A tryptophan, the bulkiest of the amino acids, sits on a strand of the target, a C2 domain-containing protein from Brassicaceae. The site around it consists mostly of strands and loops, with aromatic, aliphatic and charged side chains close together.

Target sequence: MSRESLLLSAEKPTPRERLGVSSASALGQKGMTTRKLEITAVSAEGLLIGGKPVKKNAFVAFDIAGNYSNRAMRTEVCGDYPVWKENLETEFSLPPEKKEGFMYVRVYCEISGGNDKHVVTARVPIKDFTGEYAPEGFLQCLSYRLWDDYGKRNGIVNFSARIVPISKPGLRPFWLR

Starting design, a 63-residue minibinder: MSEDLEYEARYDPEFGPQLKIRLRVDENLVLTDSLPIEPGASIDEEVERFLENRDEKVERFLR

Predicted complex (target, then binder):
């Protein structure tokens, strides 16, 4: 619950004036480092539930913590095996250099009744697919070990990531053409 | 075709020692692997296994 983010001082003065001042002057140009993240969710290998291979109704979701994230960034459920090969896109802001950022890659199984059962998670440092280690425009093909709810290794997730600039330096409010 | 290979070993306080391998395959394609380092494993052998499997990995990601 972020009361401060859109409080706007709840005053009668014109919102446009407050918006222009708070957005442009407070952030400067450094805060406008928005990028497009292109992900191909490829597959998960070696996943087990109860000692048995995960076969169907699995999907993978990508969640960028503490950022301008799209919480609906997930695949459809797979057919017979956790192979998706689905392209996903979202916008996010690069974390400040001193702040660690993570993307969580989670595999779920859909079950009867519409509930999703979480199976495994990979915690991917954002710096592994951004910055000096991942030049913009390059396709990063990443394989991470997955961990279950008990902290035990279970499977490997394969996905690719590419960072593409989508906003221009000197961002104008988009309602201004 | 020259390729740029980089790797480093580092410790994760939660997941233990990790080997991060990066291989630039061409102008716009980089393969990255992050895996735990097993006790007694040779880093050189892990890197060579990664290189031996690079075509298979590329197919897995691109086709």
């Amino acid at each position: 619950m972020s009361r401060e983010s859109l409080l706007l001082s709840a005053e009668k003065p014109t919102p446009r004036e407050r918006l222009g001042v708070s957005s442009a002057s407070a952030l400067g140009q450094k805060g406008m480092t928005t990028r497009k993240l292109e992900i191909t969710a490829v597959s998960a290998e070696g996943l087990l539930i109860g000692g048995k291979p995960v076969k169907k109704n699995a999907f993978v979701a990508f969640d960028i913590a503490g950022n301008y994230s799209n919480r609906a960034m997930r695949t459809e459920v797979c057919g017979d095996y956790p192979v998706w090969k689905e392209n996903l896109e979202t916008e996010f802001s690069l974390p400040p250099e001193k702040k660690e950022g993570f993307m969580y890659v989670r595999v779920y199984c859909e079950i009867s009744g519409g509930n999703d059962k979480h199976v495994v998670t990979a915690r991917v440092p954002i710096k592994d697919f951004t910055g000096e280690y991942a030049p913009e425009g390059f396709l990063q093909c990443l394989s991470y070990r997955l961990w279950d709810d008990y902290g035990k290794r279970n499977g490997i997730v394969n996905f690719s990531a590419r960072i593409v600039p989508i906003s221009k330096p000197g961002l104008r409010p988009f309602w201004l053409r | 075709m020259s390729e740029d290979l980089e790797y480093e070993a580092r410790y994760d306080p939660e997941f233990g020692p990790q080997l991060k391998i990066r291989l630039r395959v061409d102008e716009n394609l980089v393969l990255t692997d992050s895996l735990p380092i097993e006790p007694g494993a040779s880093i050189d052998e892990e890197v060579e296994r990664f290189l031996e499997n690079r075509d298979e990995k590329v197919e897995r990601f691109l086709r």

All structures and outcomes here were computed, and none was confirmed by experiment. Each trial made one change to the binder and was compared with the best design so far.

Trial 1 made L31H in the binder's third strand. The starting design had no reliable pose on the target, so Leu31 had no known partners. The change ranked worse and was dropped. The histidine variant also lacked a reliable pose, leaving no contacts to explain the result.

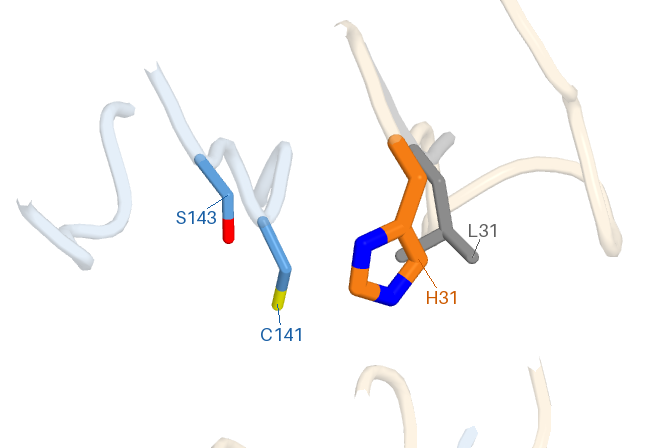
L31H near target Cys141 and Ser143, with the old binder overlaid on the new pose, the old side chain gray, the new one orange and target residues blue. Throughout, dashed lines are the polar contacts of just the one model drawn; the discussion ignores those that don't recur across predictions.

Trial 2 made F15Y in the second strand, where Phe15 likewise had no dependable contacts. This was predicted to boost binding, and it was kept. The binder now had a credible pose, with Tyr15 resting against the target's Trp147. Tyrosine keeps the aromatic ring and adds a hydroxyl, which may suit a partly exposed spot beside a tryptophan.

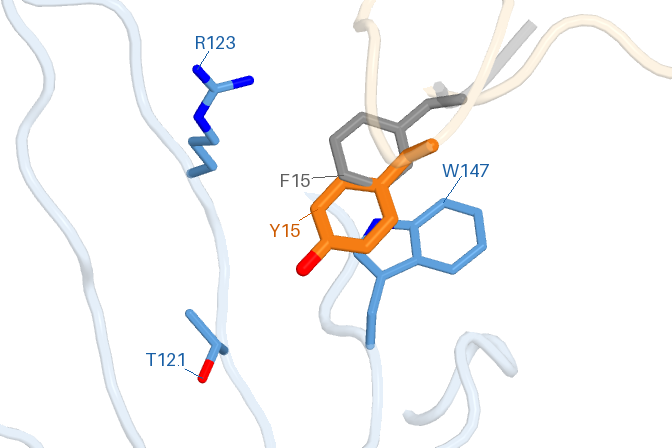
F15Y with target Thr121, Arg123 and Trp147.

Trial 3 made L29I in the third strand, where Leu29 lay against the target's Leu139. The predicted effect was positive, and the change was carried forward. Ile29 only grazed target Leu139 and Cys141, but binder Ser34 gained a backbone hydrogen bond to target Arg145. Isoleucine branches at its beta carbon and favors extended backbones, so it may have helped by steadying the strand.

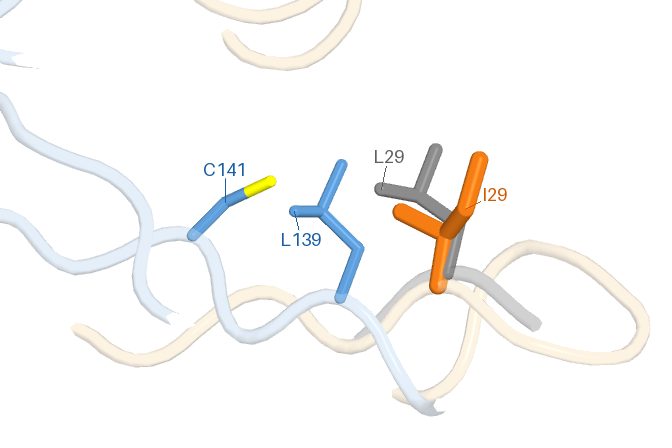
L29I with target Leu139 and Cys141.

Trial 4 made V30P. Val30 had formed backbone hydrogen bonds with the target's Leu139 and Cys141 and leaned on its Gln140. The variant ranked far worse and was discarded. It could no longer be placed on the target with confidence. Proline has no amide hydrogen to donate and distorts strands, so it probably broke the pairing between the two backbones.

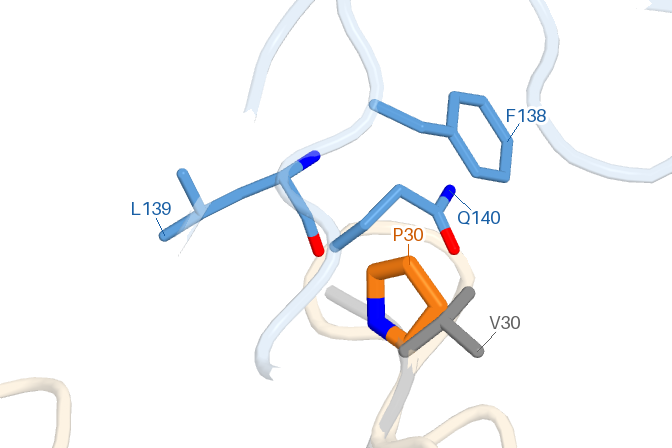
V30P, overlaid on the earlier design's pose, with target Phe138, Leu139 and Gln140.

Trial 5 made I29M, replacing the isoleucine that brushed the target's Leu139 and Cys141. The change was expected to hurt, so isoleucine stayed. Met29 packed against target Cys141, but the salt bridge from binder Arg10 to target Asp128 disappeared. A flexible, unbranched side chain may have held the strand less well, despite its closer local contact.

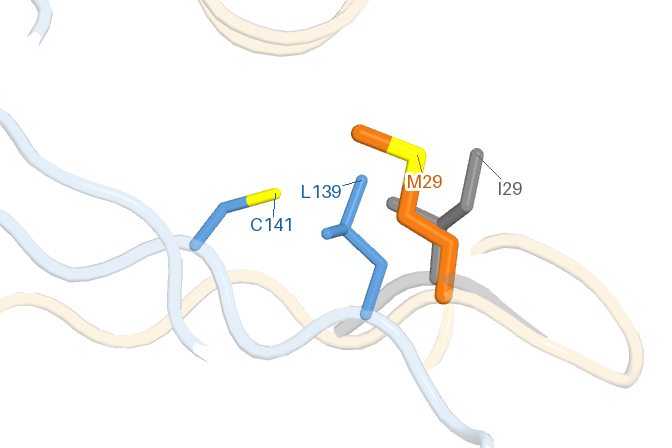
I29M with target Leu139 and Cys141.

Trial 6 made V30F, at the valine that paired with the backbone of target Leu139 and Cys141 and touched Gln140. This was computed to be favorable, and it joined F15Y and L29I in the best design so far. Phe30 preserved those interactions and also reached the target's Phe138. The larger ring probably covered more nonpolar surface while leaving the strand pairing intact.

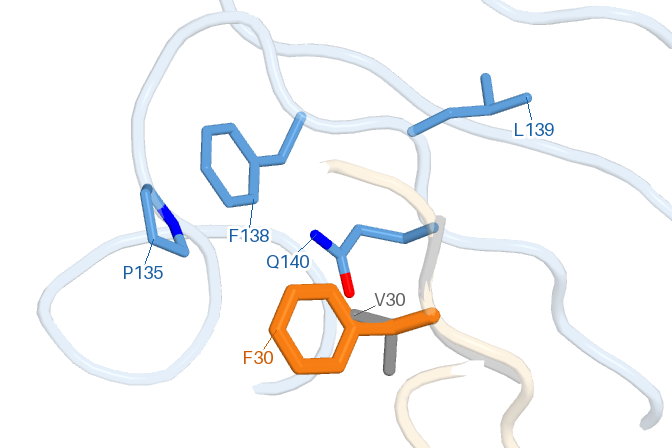
V30F with target Pro135, Phe138, Leu139 and Gln140.

Trial 7 made I29E. In the best design so far, Ile29 now sat firmly against the target's Leu139. The change was predicted to diminish binding and was not kept. Glu29 contacted target Leu139 and Cys141, and binder Arg60 came against target Glu45. A carboxylate is poorly suited to nonpolar neighbors, and glutamate, like leucine and methionine, lacks the beta branch that seemed useful here.

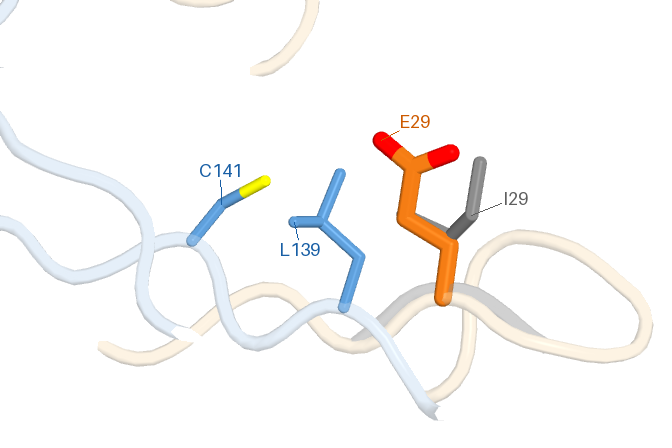
I29E with target Leu139 and Cys141.

Trial 8 made L35Q farther along the third strand, where Leu35 had only slight contact with the target's Arg145. The predicted effect was neutral, and leucine remained. Gln35 found no lasting partner, while binder Arg60 again packed against target Glu45. The leucine's light touch apparently contributed little.

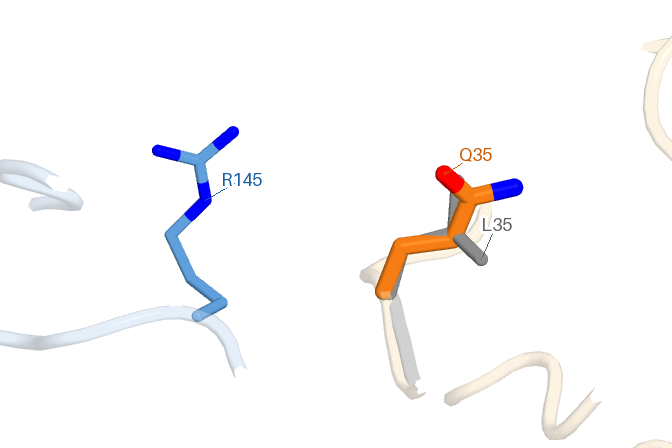
L35Q with target Arg145.

Trial 9 made E27R in the loop before the third strand, where Glu27 skimmed the target's Phe138. The variant ranked about the same and was set aside. Arg27 made equally faint contact. That a charge reversal mattered so little suggests this side chain faced mostly solvent.

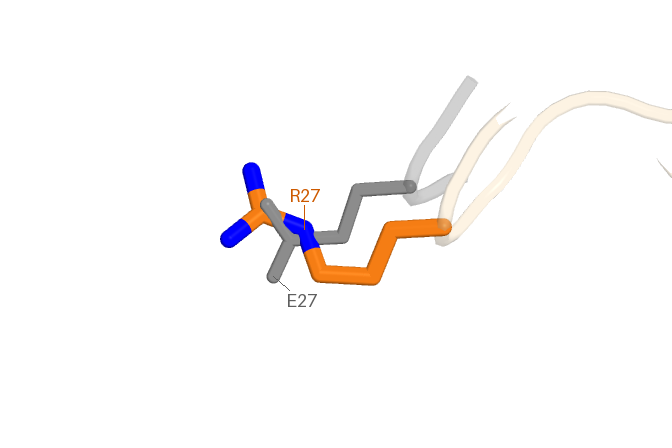
E27R, with no target residue near enough to draw.

Trial 10 made L35W, at the leucine that grazed the target's Arg145. This was computed to be unfavorable and was rejected. Trp35 packed against that arginine, and binder Asp33 formed a salt bridge with it. Binder Glu6 and Arg60 also came against target Tyr133 and Glu45, respectively. However, binder Glu38 lost its salt bridge to target Arg153. The bulky ring may have shifted this end of the interface at a cost the new contacts did not repay.

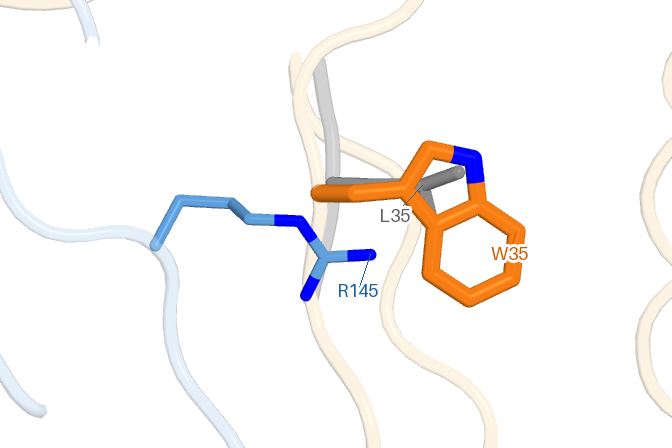
L35W with target Arg145, the old binder overlaid on the new pose.

Trial 11 made E14D at a loop residue that lightly touched the target's Arg123. Predicted binding was essentially unchanged, so glutamate stayed. Asp14 did form a salt bridge with that arginine. An exposed ion pair can gain little over contact with water, which may explain why it brought no clear benefit.

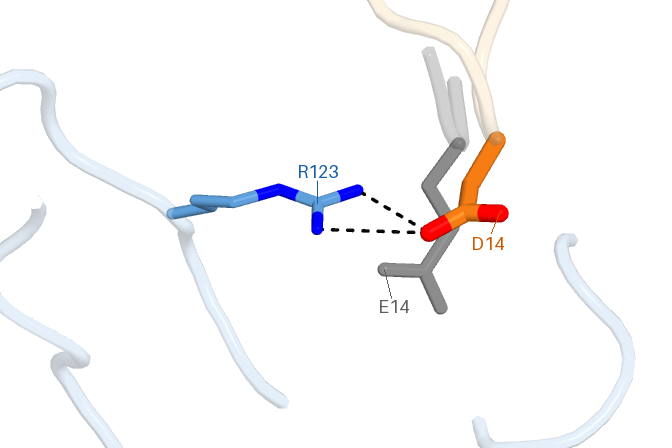
E14D with target Arg123.

Trial 12 made R10Y in the first strand, where Arg10 formed a salt bridge with the target's Asp128. The predicted effect was negative, and arginine was retained. Tyr10 had no stable contact with the target, and binder Arg22 lost its hydrogen bond to the backbone of target Tyr133. Binder Asp33 gained a salt bridge to target Arg145, but this apparently could not make up for losing the positive charge opposite Asp128.

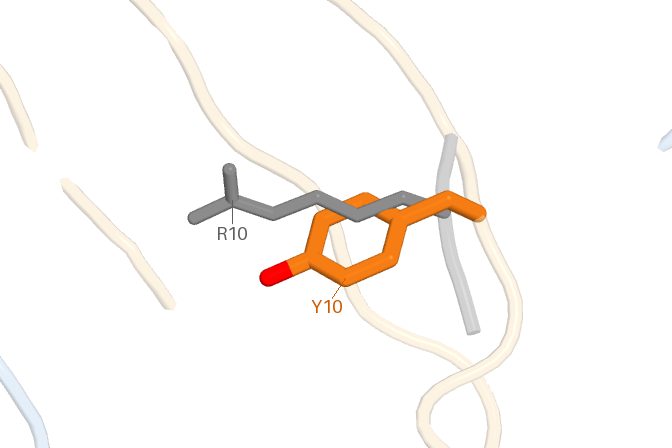
R10Y, the old binder overlaid on the new pose, with no target residue near enough to draw.

Trial 13 made Y15P. Tyr15 was by then packed against both Arg123 and Trp147 of the target. The variant ranked worse and was dropped. Pro15 still met Trp147 but no longer packed on Arg123, which instead formed a hydrogen bond with the backbone of binder Glu14. Binder Arg10 came against target Lys127, bringing like charges together. Proline probably lacked tyrosine's reach and may also have reshaped the nearby backbone.

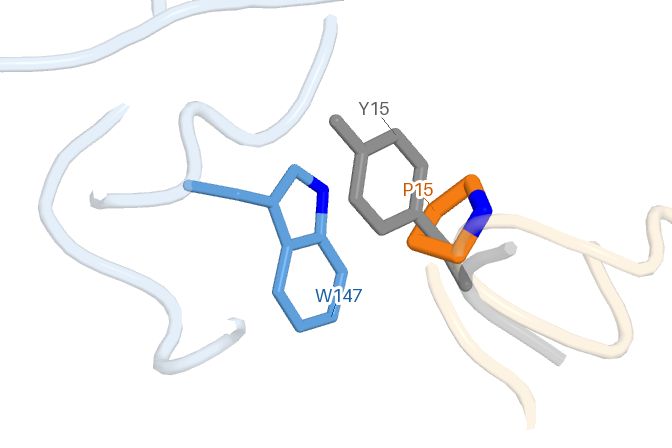
Y15P with target Trp147, the old binder overlaid on the new pose.

Trial 14 made N28S in the loop leading into the third strand. Asn28 rested on the target's Phe138 and made a backbone hydrogen bond with its Leu139. The change was expected neither to help nor to hurt, and it was not adopted. Ser28 kept both interactions, suggesting that the backbone mattered more here than the choice of small polar side chain.

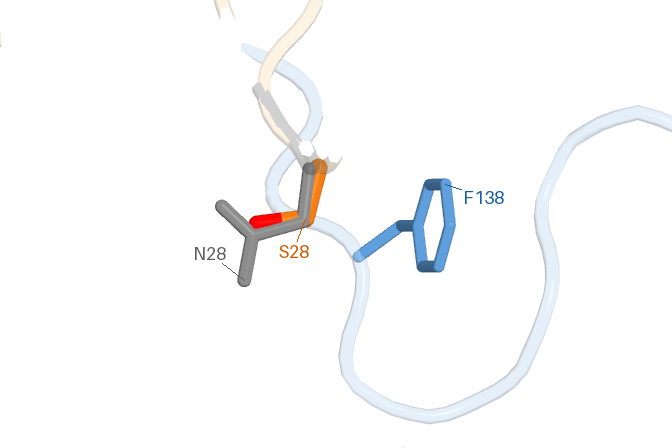
N28S with target Phe138.

Trial 15 made E27P, at the glutamate that brushed the target's Phe138. It was computed to be neutral, and Glu27 stayed. Pro27 grazed the same residue. Unlike position 30, this loop position made no backbone hydrogen bond to the target, which probably explains why it tolerated proline.

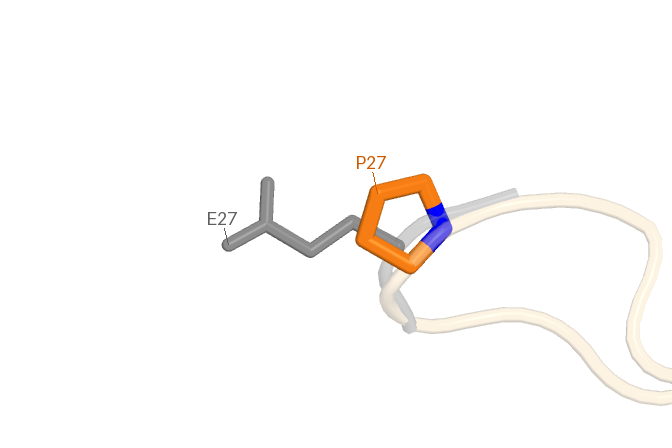
E27P, with no target residue close enough to show.

Trial 16 made R10M, replacing the arginine paired with the target's Asp128. This was predicted to diminish binding and was discarded. Met10 made no steady contact, although the salt bridge from binder Asp33 to target Arg145 reappeared. Methionine is long and flexible like arginine but uncharged, so this result and R10Y together pointed to the charge as the useful feature.

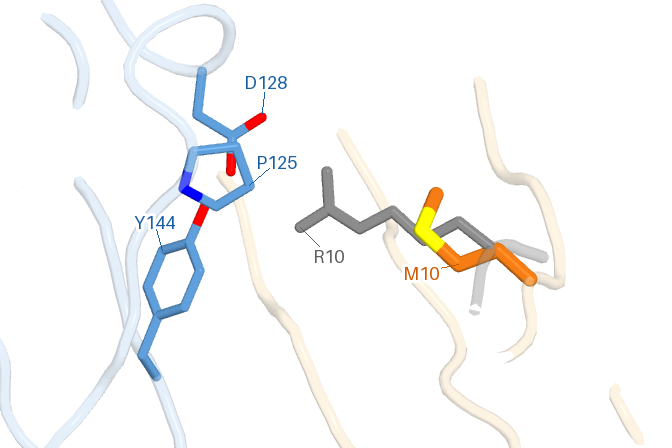
R10M with target Pro125, Asp128 and Tyr144.

Trial 17 made E27D, shortening the side chain that skimmed the target's Phe138. The ranking hardly moved, and the change was left out. Asp27 touched Phe138 just as lightly. With arginine, proline and aspartate all tolerated, position 27 appeared to have little influence on the interface.

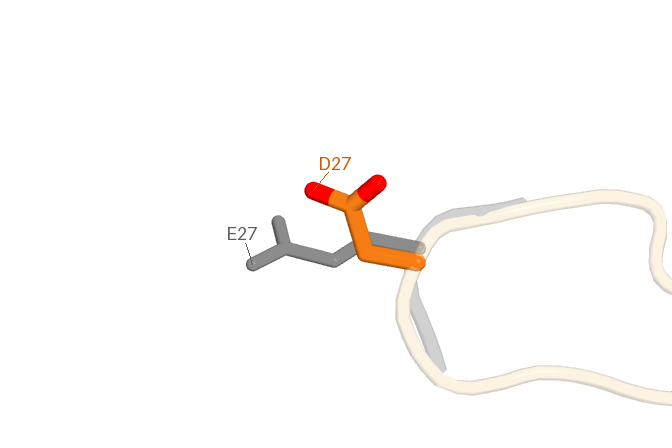
E27D, with no target residue within drawing range.

Trial 18 made K57R in the binder's helix, where Lys57 had marginal contact with the target's Ser143. No appreciable effect on binding was predicted, so lysine remained. Arg57 lay near the like charge of target Arg145, while binder Asp33 formed a salt bridge with Arg145 and binder Leu35 packed against it. The repulsion and the added contacts may have roughly canceled.

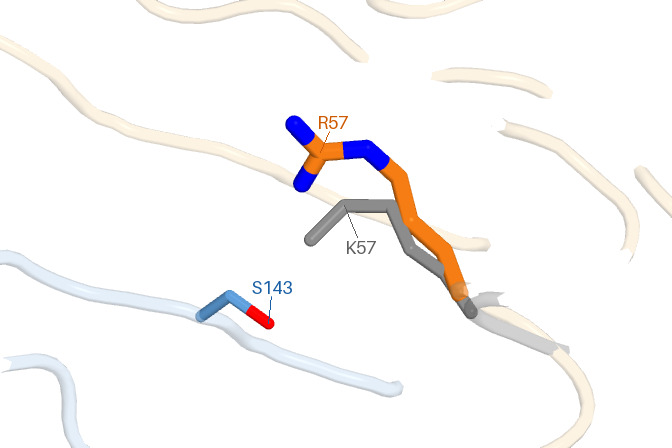
K57R with target Ser143.

Trial 19 made S34N in the third strand. Ser34 was hydrogen-bonded backbone to backbone with the target's Ser143 and lay against its Tyr144. The variant ranked level with the best design so far and was not kept. Asn34 reproduced both contacts, consistent with a position that worked mainly through its main chain.

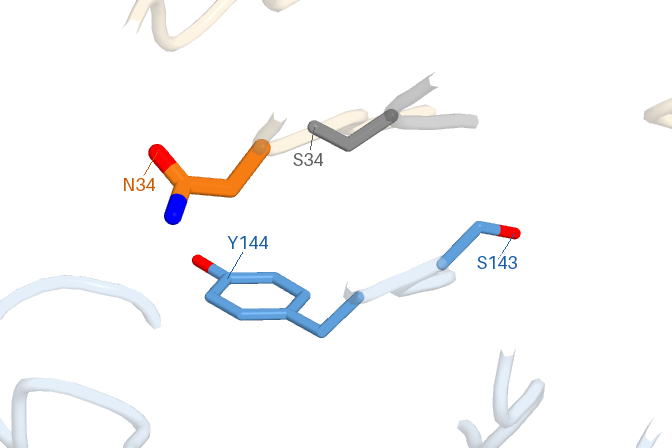
S34N with target Ser143 and Tyr144.

The best design overall was the one from trial 6, carrying F15Y, L29I and V30F. It ranked far better than the starting design, and its interface was predicted with confidence.

Final design: MSEDLEYEARYDPEYGPQLKIRLRVDENIFLTDSLPIEPGASIDEEVERFLENRDEKVERFLR

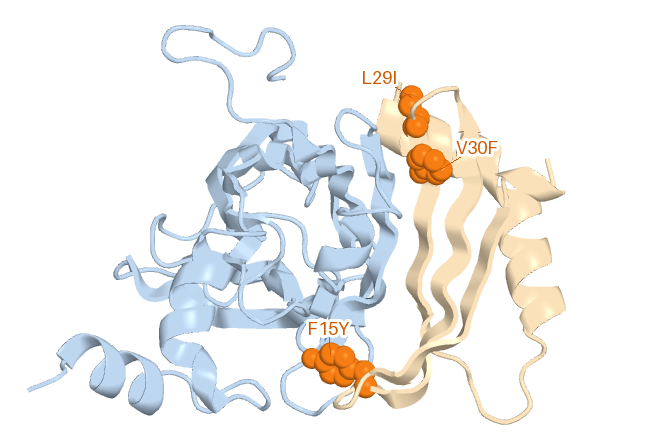
The whole final complex, with the target pale blue, the binder pale orange and the side chains that differ from the start as orange spheres.

The predictions favor a binder that lays a strand alongside the target's own. Binder positions 28, 30, 32 and 34 made backbone hydrogen bonds along target Leu139, Cys141 and Ser143. On that framework, the favored side chains were a beta-branched, nonpolar one at 29, beside target Leu139, and an aromatic one at 30, against target Phe138 and Gln140. Either small polar residue tried at 28 or 34 served about equally well. Away from that strand, the predictions favor tyrosine at 15, against target Arg123 and Trp147, and a positive charge at 10, opposite target Asp128.

Other modelled contacts came from binder residues that were never varied, so their individual value is untested. Asp12, Lys20, Glu38 and Arg60 formed salt bridges with target Arg123, Asp128, Arg153 and Glu45, respectively, and Arg22 hydrogen-bonded to target Tyr133 and Gln140. Binder Pro36 lay against target Arg145, Trp147 and Arg153, while binder Phe61 covered a patch including target Val42, Leu142 and Phe159.

The predictions argue against proline at 15 and especially at 30, methionine or glutamate at 29, an uncharged residue at 10, tryptophan at 35 and, with no structural explanation, histidine at 31. Position 27 can vary widely. Extra contacts alone were a poor guide, and the predictions favor preserving the strand pairing, the aromatic packing and the charge pair with target Asp128.